User: The target is a GIY-YIG nuclease family protein from an unclassified Mesorhizobium: MNSVFAKHASNVVELFHRLDDAIARGFLDKFPPEPGVYLFLEDGTPERIGRTNNLSQRLKNHLRQDHGSAAYAFKRARQKLGLKPTYRKGSGRKDLQKDPAFVEVFRAEIERLKTLSVKYVVVEDIAEQYLLEIYSAIEYGFALDEFGNH
The starting minibinder is: QDTFEFRAPKNGITVIVELEGNKVSMRVRLPPDADPETRRLAKQIAERFKKLFKEVFGIDDFTVEYFSEDDSQ

The predicted pose of the binder on its target:
Amino acid sequence: MNSVFAKHASNVVELFHRLDDAIARGFLDKFPPEPGVYLFLEDGTPERIGRTNNLSQRLKNHLRQDHGSAAYAFKRARQKLGLKPTYRKGSGRKDLQKDPAFVEVFRAEIERLKTLSVKYVVVEDIAEQYLLEIYSAIEYGFALDEFGNH
Amino acid sequence: QDTFEFRAPKNGITVIVELEGNKVSMRVRLPPDADPETRRLAKQIAERFKKLFKEVFGIDDFTVEYFSEDDSQ
Repeated sequence: MNSVFAKHASNVVELFHRLDDAIARGFLDKFPPEPGVYLFLEDGTPERIGRTNNLSQRLKNHLRQDHGSAAYAFKRARQKLGLKPTYRKGSGRKDLQKDPAFVEVFRAEIERLKTLSVKYVVVEDIAEQYLLEIYSAIEYGFALDEFGNH
Repeated sequence: QDTFEFRAPKNGITVIVELEGNKVSMRVRLPPDADPETRRLAKQIAERFKKLFKEVFGIDDFTVEYFSEDDSQ
């Protein structure tokens, strides 16, 4: 197990270069139903990294108007309205989806995603997916809110 | 014991991962003047590593320590 982690960690730099050099696609293009890592770019500027077991399904889910599917657009809508994440039961994401003012900003963020570029790499190994996601966030130095976590 | 280091020149974060048996010891170096956003990113990185080790390697014994180089200025 220890040598397996070290092997995957040593591969991450090459994987990052493959992601960085990948052909940029439109967010509405077709994507393979394969595991991997994806990168969102606005006008060539990276803004979000993520991993998935199914690139096709995950990228479609980012465009759904549902907080469980479109976590990134939801996060951006919350940020634009100056709202903080909450961990209180019964007062959070589900409540925001019922607020008409929030819903309008959330819809607008989903429409913005449709204008972005997407790069991806197919990565079958889950450890390498995690490591590439982490490494890329560090290397790109996103605005820290764009790391792909909540 | 295996040791792995990630360096991020742009935000000054360095992540050192030490794996010994079923225990992960992670040290995260921040710049002395790290702003709140950089500190938040460092915590997100640590949580992602924890998730990786738990879900892929079955390791729950994970510790993280944050530190900065001397600020003797």
Where do they meet?

Model: The binder's first helix and first two strands cover a largely hydrophobic site: the target's N-terminal helix, its helix containing I126 to E139, and the loop that follows. All structures and outcomes here are computed predictions, not measurements.

User: What does the first step, Q44I in the binder's helix, do?

Model: It ranks about level with the start. Q44 only grazes target L144, while isoleucine rests against L144 and F147. The added hydrophobic contact brings no predicted gain, so the start remains the incumbent, the best design so far.

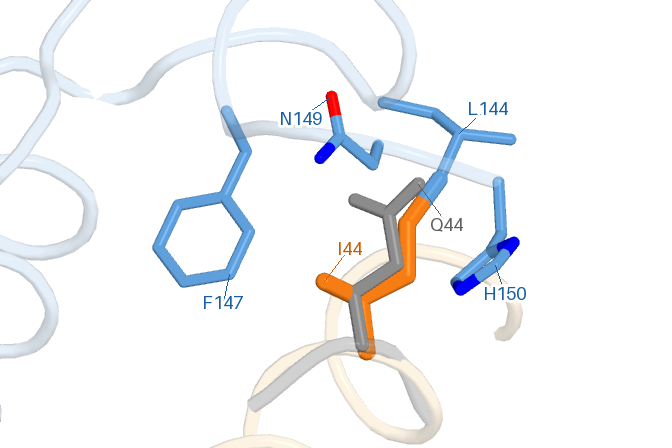
Q44I near target L144 and F147, with the old side chain gray, the new one orange and target residues blue. Dashes in these pictures mark polar contacts in a single prediction; some don't hold up in repeat predictions, and the text doesn't count them.

User: And D2L, on the first strand?

Model: Predicted affinity is essentially unchanged. Either side chain lies against target N2, suggesting the charge is dispensable.

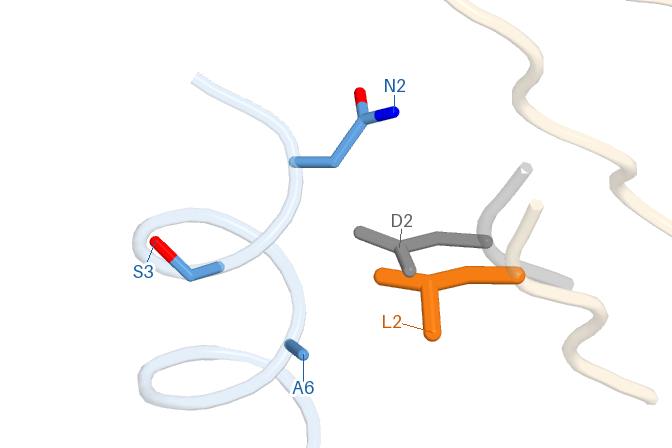
D2L with target N2, S3 and A6.

User: What about L41Q+F57E, both in the helix?

Model: The pair scores about the same. Binder 41 leaves target L144 and only brushes F142 and A143. F57 touches target M1, V4, F5 and A127, whereas glutamate keeps just V4, and binder I59 loses M1. The contacts don't explain why these losses are tolerated.

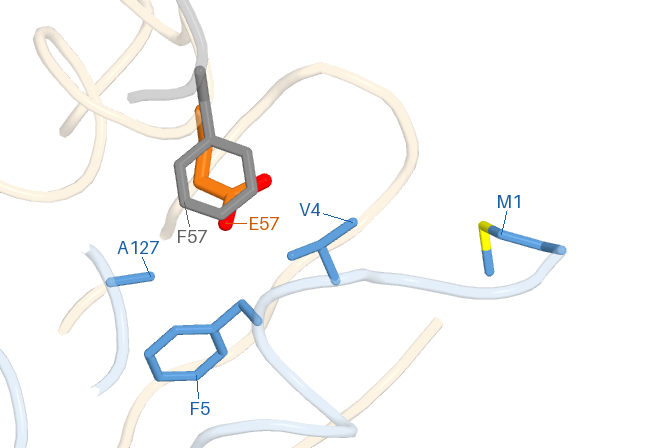
F57E with target M1, V4, F5 and A127.

User: How does F6R+F49E, on the first strand and helix, fare?

Model: It is predicted to bind far worse. Both phenylalanines lie against target I134, and the variant cannot be placed reliably. Charges probably suit this hydrophobic patch poorly, or disturb the binder's fold, but neither swap can be blamed alone.

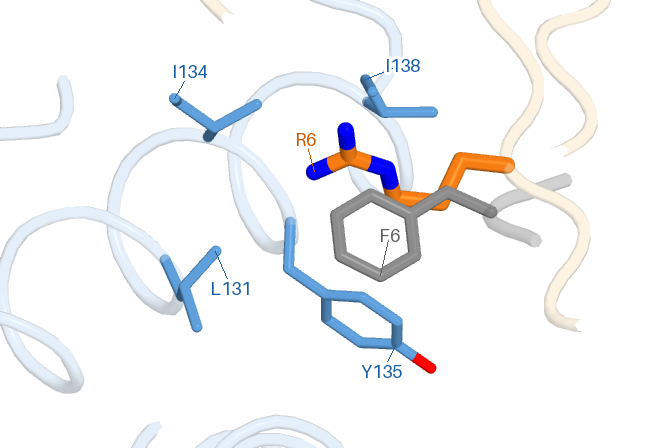
F6R with target L131, I134, Y135 and I138.

User: What happens with R48K, in the helix?

Model: The ranking hardly moves. Lysine retains arginine's salt bridge to target E133 and contact with I134, but loses Y130 and F147, while binder I59 loses M1. In this background, lysine seems sufficient.

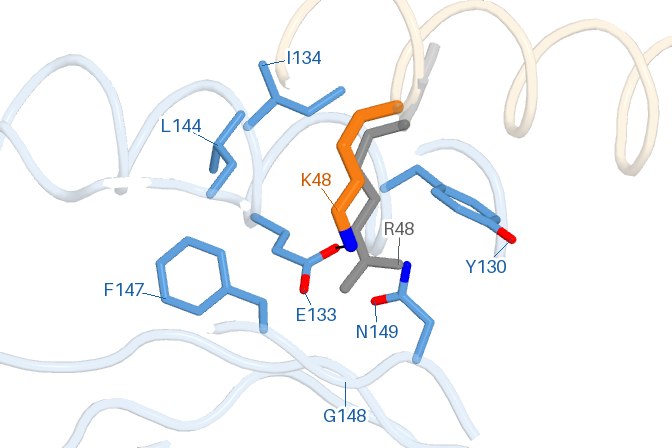
R48K with target Y130, E133, I134 and F147.

User: And P9Y+L41F, in a loop and the helix?

Model: Predicted affinity stays about level. Tyrosine reaches target E139, where proline has no lasting contact. F41 adds target I138 and F142 to L144, and binder Q44 settles against L144. Covering more surface does not help here.

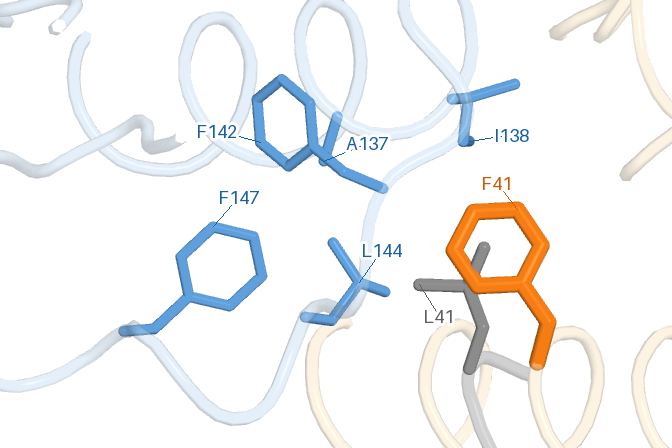
L41F with target I138, F142 and L144.

User: What about the loop swap G21S?

Model: It ranks alongside the incumbent. Glycine skims target N2 and serine skims target M1, so the position looks peripheral.

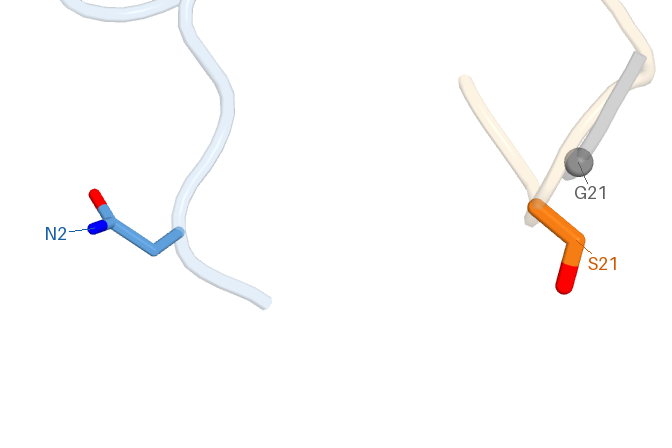
G21S beside target N2.

User: And L19S, on the second strand?

Model: It scores much the same. Leucine leans on target N2, while the shorter serine has no consistent partner, suggesting that contact contributes little.

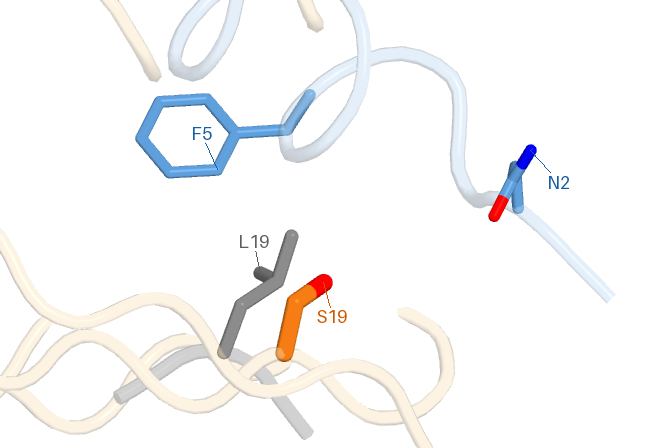
L19S with target N2 and F5.

User: How does K10R+F57L, in a loop and the helix, compare?

Model: It is predicted to bind about equally well. K10 scarcely meets target Y140, whereas arginine contacts E139 and hydrogen-bonds to its backbone. L57 keeps only target F5, and binder I59 loses M1. Gain and loss may cancel, or both may be minor.

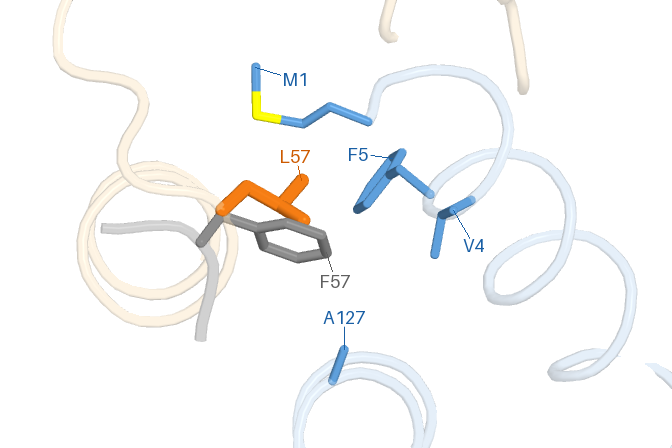
F57L with target M1, V4, F5 and A127.

User: What does Q44D do?

Model: Predicted affinity holds steady. Aspartate contacts target L144 more fully than glutamine does, but as with isoleucine, that is not enough. The start is still the incumbent.

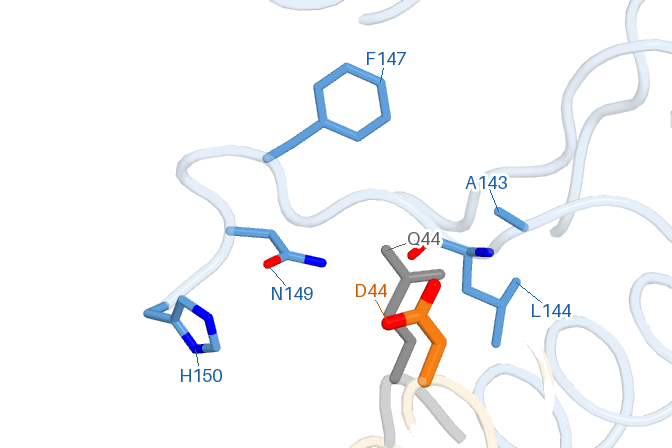
Q44D with target A143, L144 and F147.

User: And F57Y?

Model: Predicted affinity increases, making this the new incumbent. The ring keeps target V4 and F5, gives up M1 and A127, and gains contact and a hydrogen bond with H8. Binder K51, L52 and V56 lose target Y130, A127 and I126, respectively. Since glutamate and leucine accompany no change, the gain plausibly comes from the hydroxyl reaching H8 rather than from packing alone.

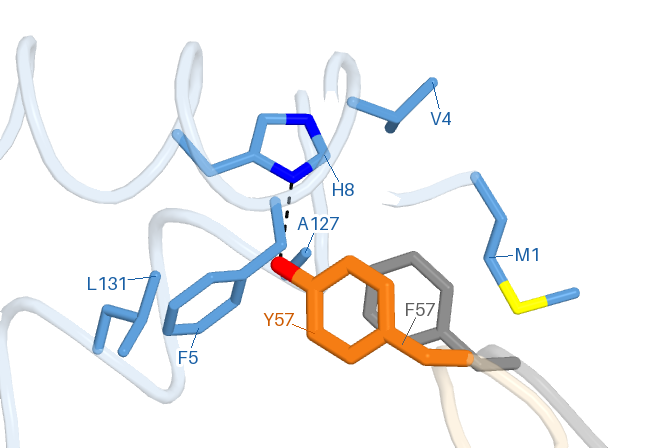
F57Y with target V4, F5 and H8.

User: What about Q44S on that design?

Model: It scores far above the incumbent and replaces it. Where glutamine only grazes target L144, serine nestles against A143 and L144 and hydrogen-bonds to the L144 backbone. Binder K51 and L52 regain Y130 and A127. A small hydroxyl side chain probably lets the target loop approach and bond, which neither isoleucine nor aspartate achieves in the earlier background.

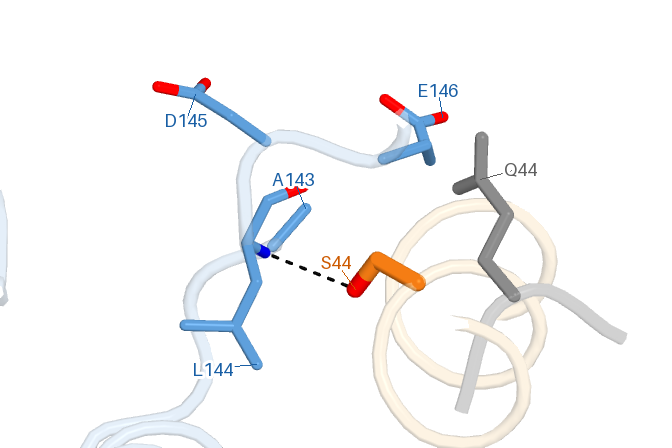
Q44S with target A143, L144 and D145.

User: How does R48K fare in this background?

Model: It ranks lower, and the incumbent stays. R48 now also touches target L144 and hydrogen-bonds to the D145 backbone. Lysine keeps E133, I134 and L144, but loses that bond and Y130. Arginine's branched tip can engage helix and loop together, which may explain why a formerly neutral swap now costs something.

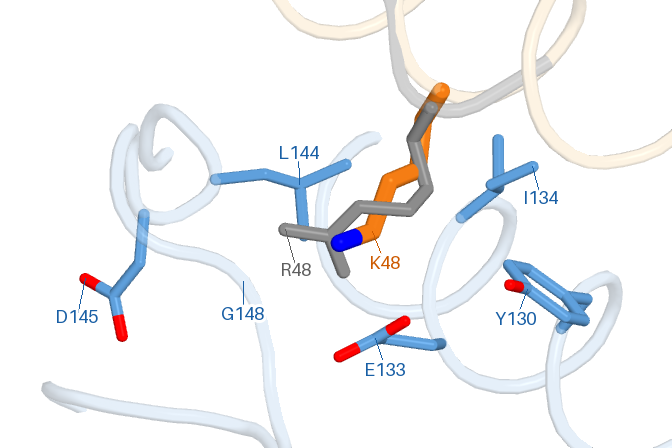
R48K with target Y130, E133, L144 and D145.

User: And A8I+L41I, on the first strand and helix?

Model: Predicted affinity is far lower. Binder 8 touches target I138 either way, but I41 loses leucine's hold on G141, F142 and A143. Binder R48 loses Y130, although V17 gains target F5 and V56 gains I126. Branching near the backbone may fit poorly at 41, or I8 may crowd the interface; the pair cannot separate these.

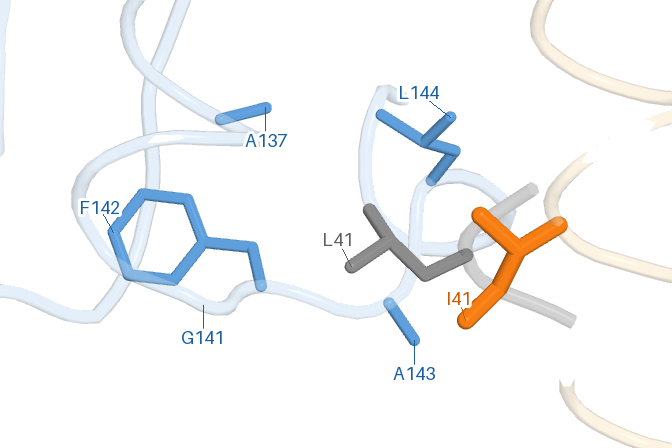
L41I with target G141, F142 and A143.

User: What about K51E+L52M, both in the helix?

Model: It scores level with the incumbent and is not kept. Glutamate adds a hydrogen bond to target Y130, which lysine merely touches. Methionine retains Y130 and L131 while trading A127 for target F5.

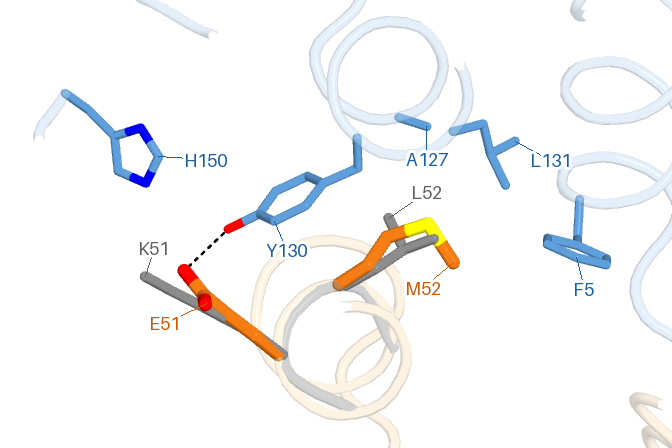
K51E+L52M with target F5, A127, Y130 and L131.

User: And I45V+K51E, in the same helix?

Model: This pair is predicted to bind better and becomes the incumbent. The smaller valine touches target I134 as well as isoleucine's partner I138. E51 again hydrogen-bonds to Y130, while binder E55 loses its bond there. Closer seating may help, but neither swap is tested alone, so the credit belongs to the pair.

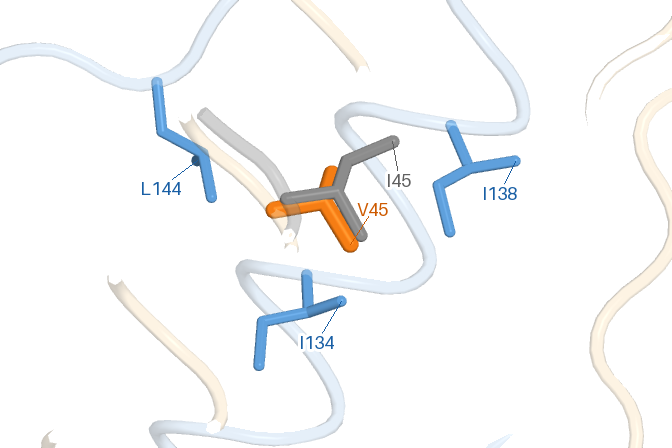
I45V with target I134, I138 and L144.

User: What does R48W+F49L do?

Model: Predicted affinity decreases, so it is dropped. Tryptophan reaches target F147 and G148 but gives up Y130, the E133 salt bridge and the D145 backbone bond. L49 keeps I134 and loses L131. The binder also shifts: its F4 leaves target F5 for V12 and Y135, and its L41 loses A137 and G141. New packing apparently cannot offset the losses.

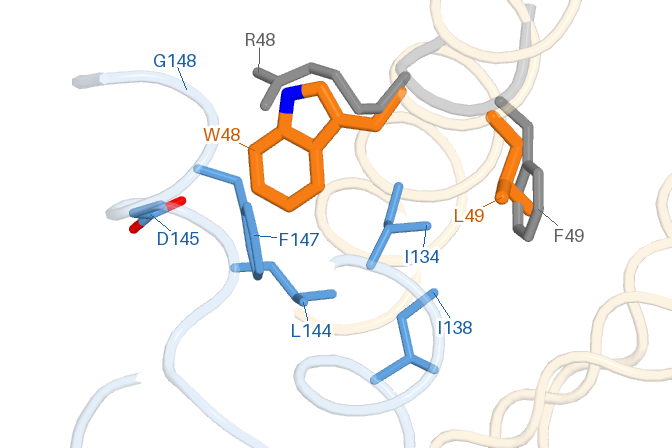
R48W+F49L with target I134, L144, D145 and F147, the old binder overlaid on the new pose.

User: And R7A+R40E, on the first strand and helix?

Model: The ranking is about the same, so the incumbent stands. Binder 7 stays marginal near target E139. E40 keeps target A143 and removes a positive charge near K75, so any repulsion there seems minor.

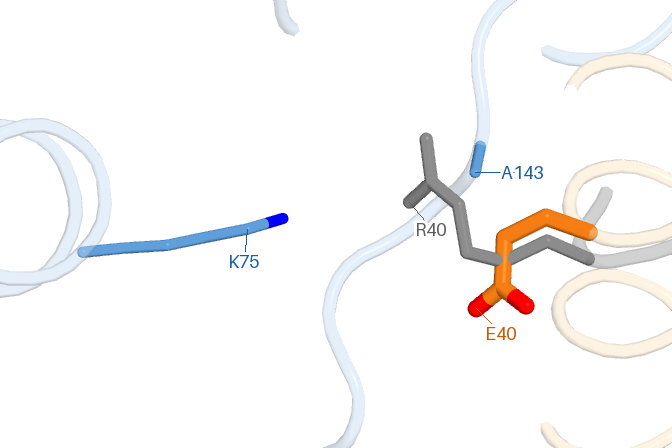
R40E with target K75 and A143.

User: What about S44M+R48T?

Model: It ranks far lower. Methionine touches target L144 and F147 but loses A143 and the L144 backbone bond. Threonine retains Y130 and I134 without reaching E133, L144 or D145, and binder L41 loses A143. Losing the polar links to the loop is a likely cause, though each swap's share is unknown.

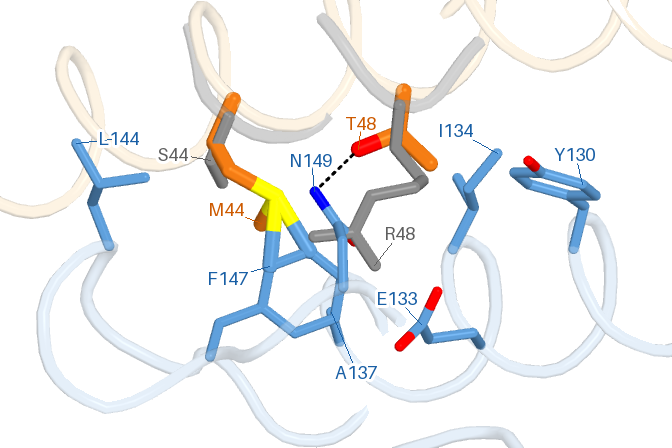
S44M+R48T with target Y130, E133, I134 and L144.

User: Which design is best overall?

Model: The incumbent carrying Q44S+I45V+K51E+F57Y, which ranks far above the start and has a confidently predicted interface: QDTFEFRAPKNGITVIVELEGNKVSMRVRLPPDADPETRRLAKSVAERFKELFKEVYGIDDFTVEYFSEDDSQ

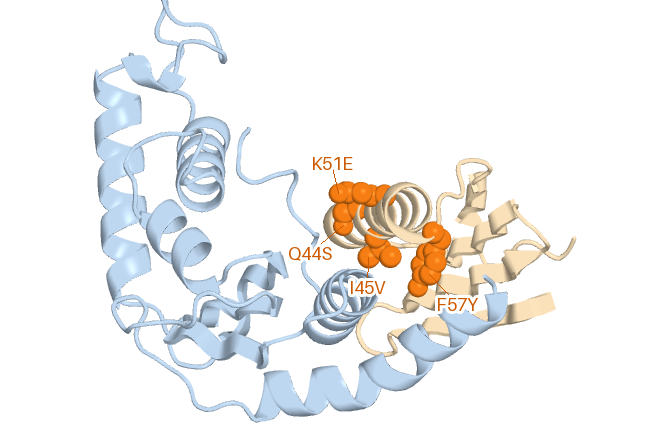
The final complex, with the target pale blue, the binder pale orange and changed side chains as orange spheres.

User: What does this target want from a binder?

Model: The predictions favor a hydrophobic center with well-placed hydrogen bonds around it. Binder F4, F6, A8, V45, F49, L52 and F53 cover the patch around target F5, L131, I134 and I138, while L41 meets the loop.

The clearest preferences are serine at binder 44 for the L144 backbone, arginine at 48 for E133 and the D145 backbone, and tyrosine at 57 for target H8. V45 and E51 are favored as a pair, with E51 bonding to Y130. Binder 2, 19 and 21 tolerate the swaps tried.

The predictions argue against charging 6 and 49 together, placing isoleucine at both 8 and 41, and trading the polar links at 44 and 48 for hydrophobic bulk.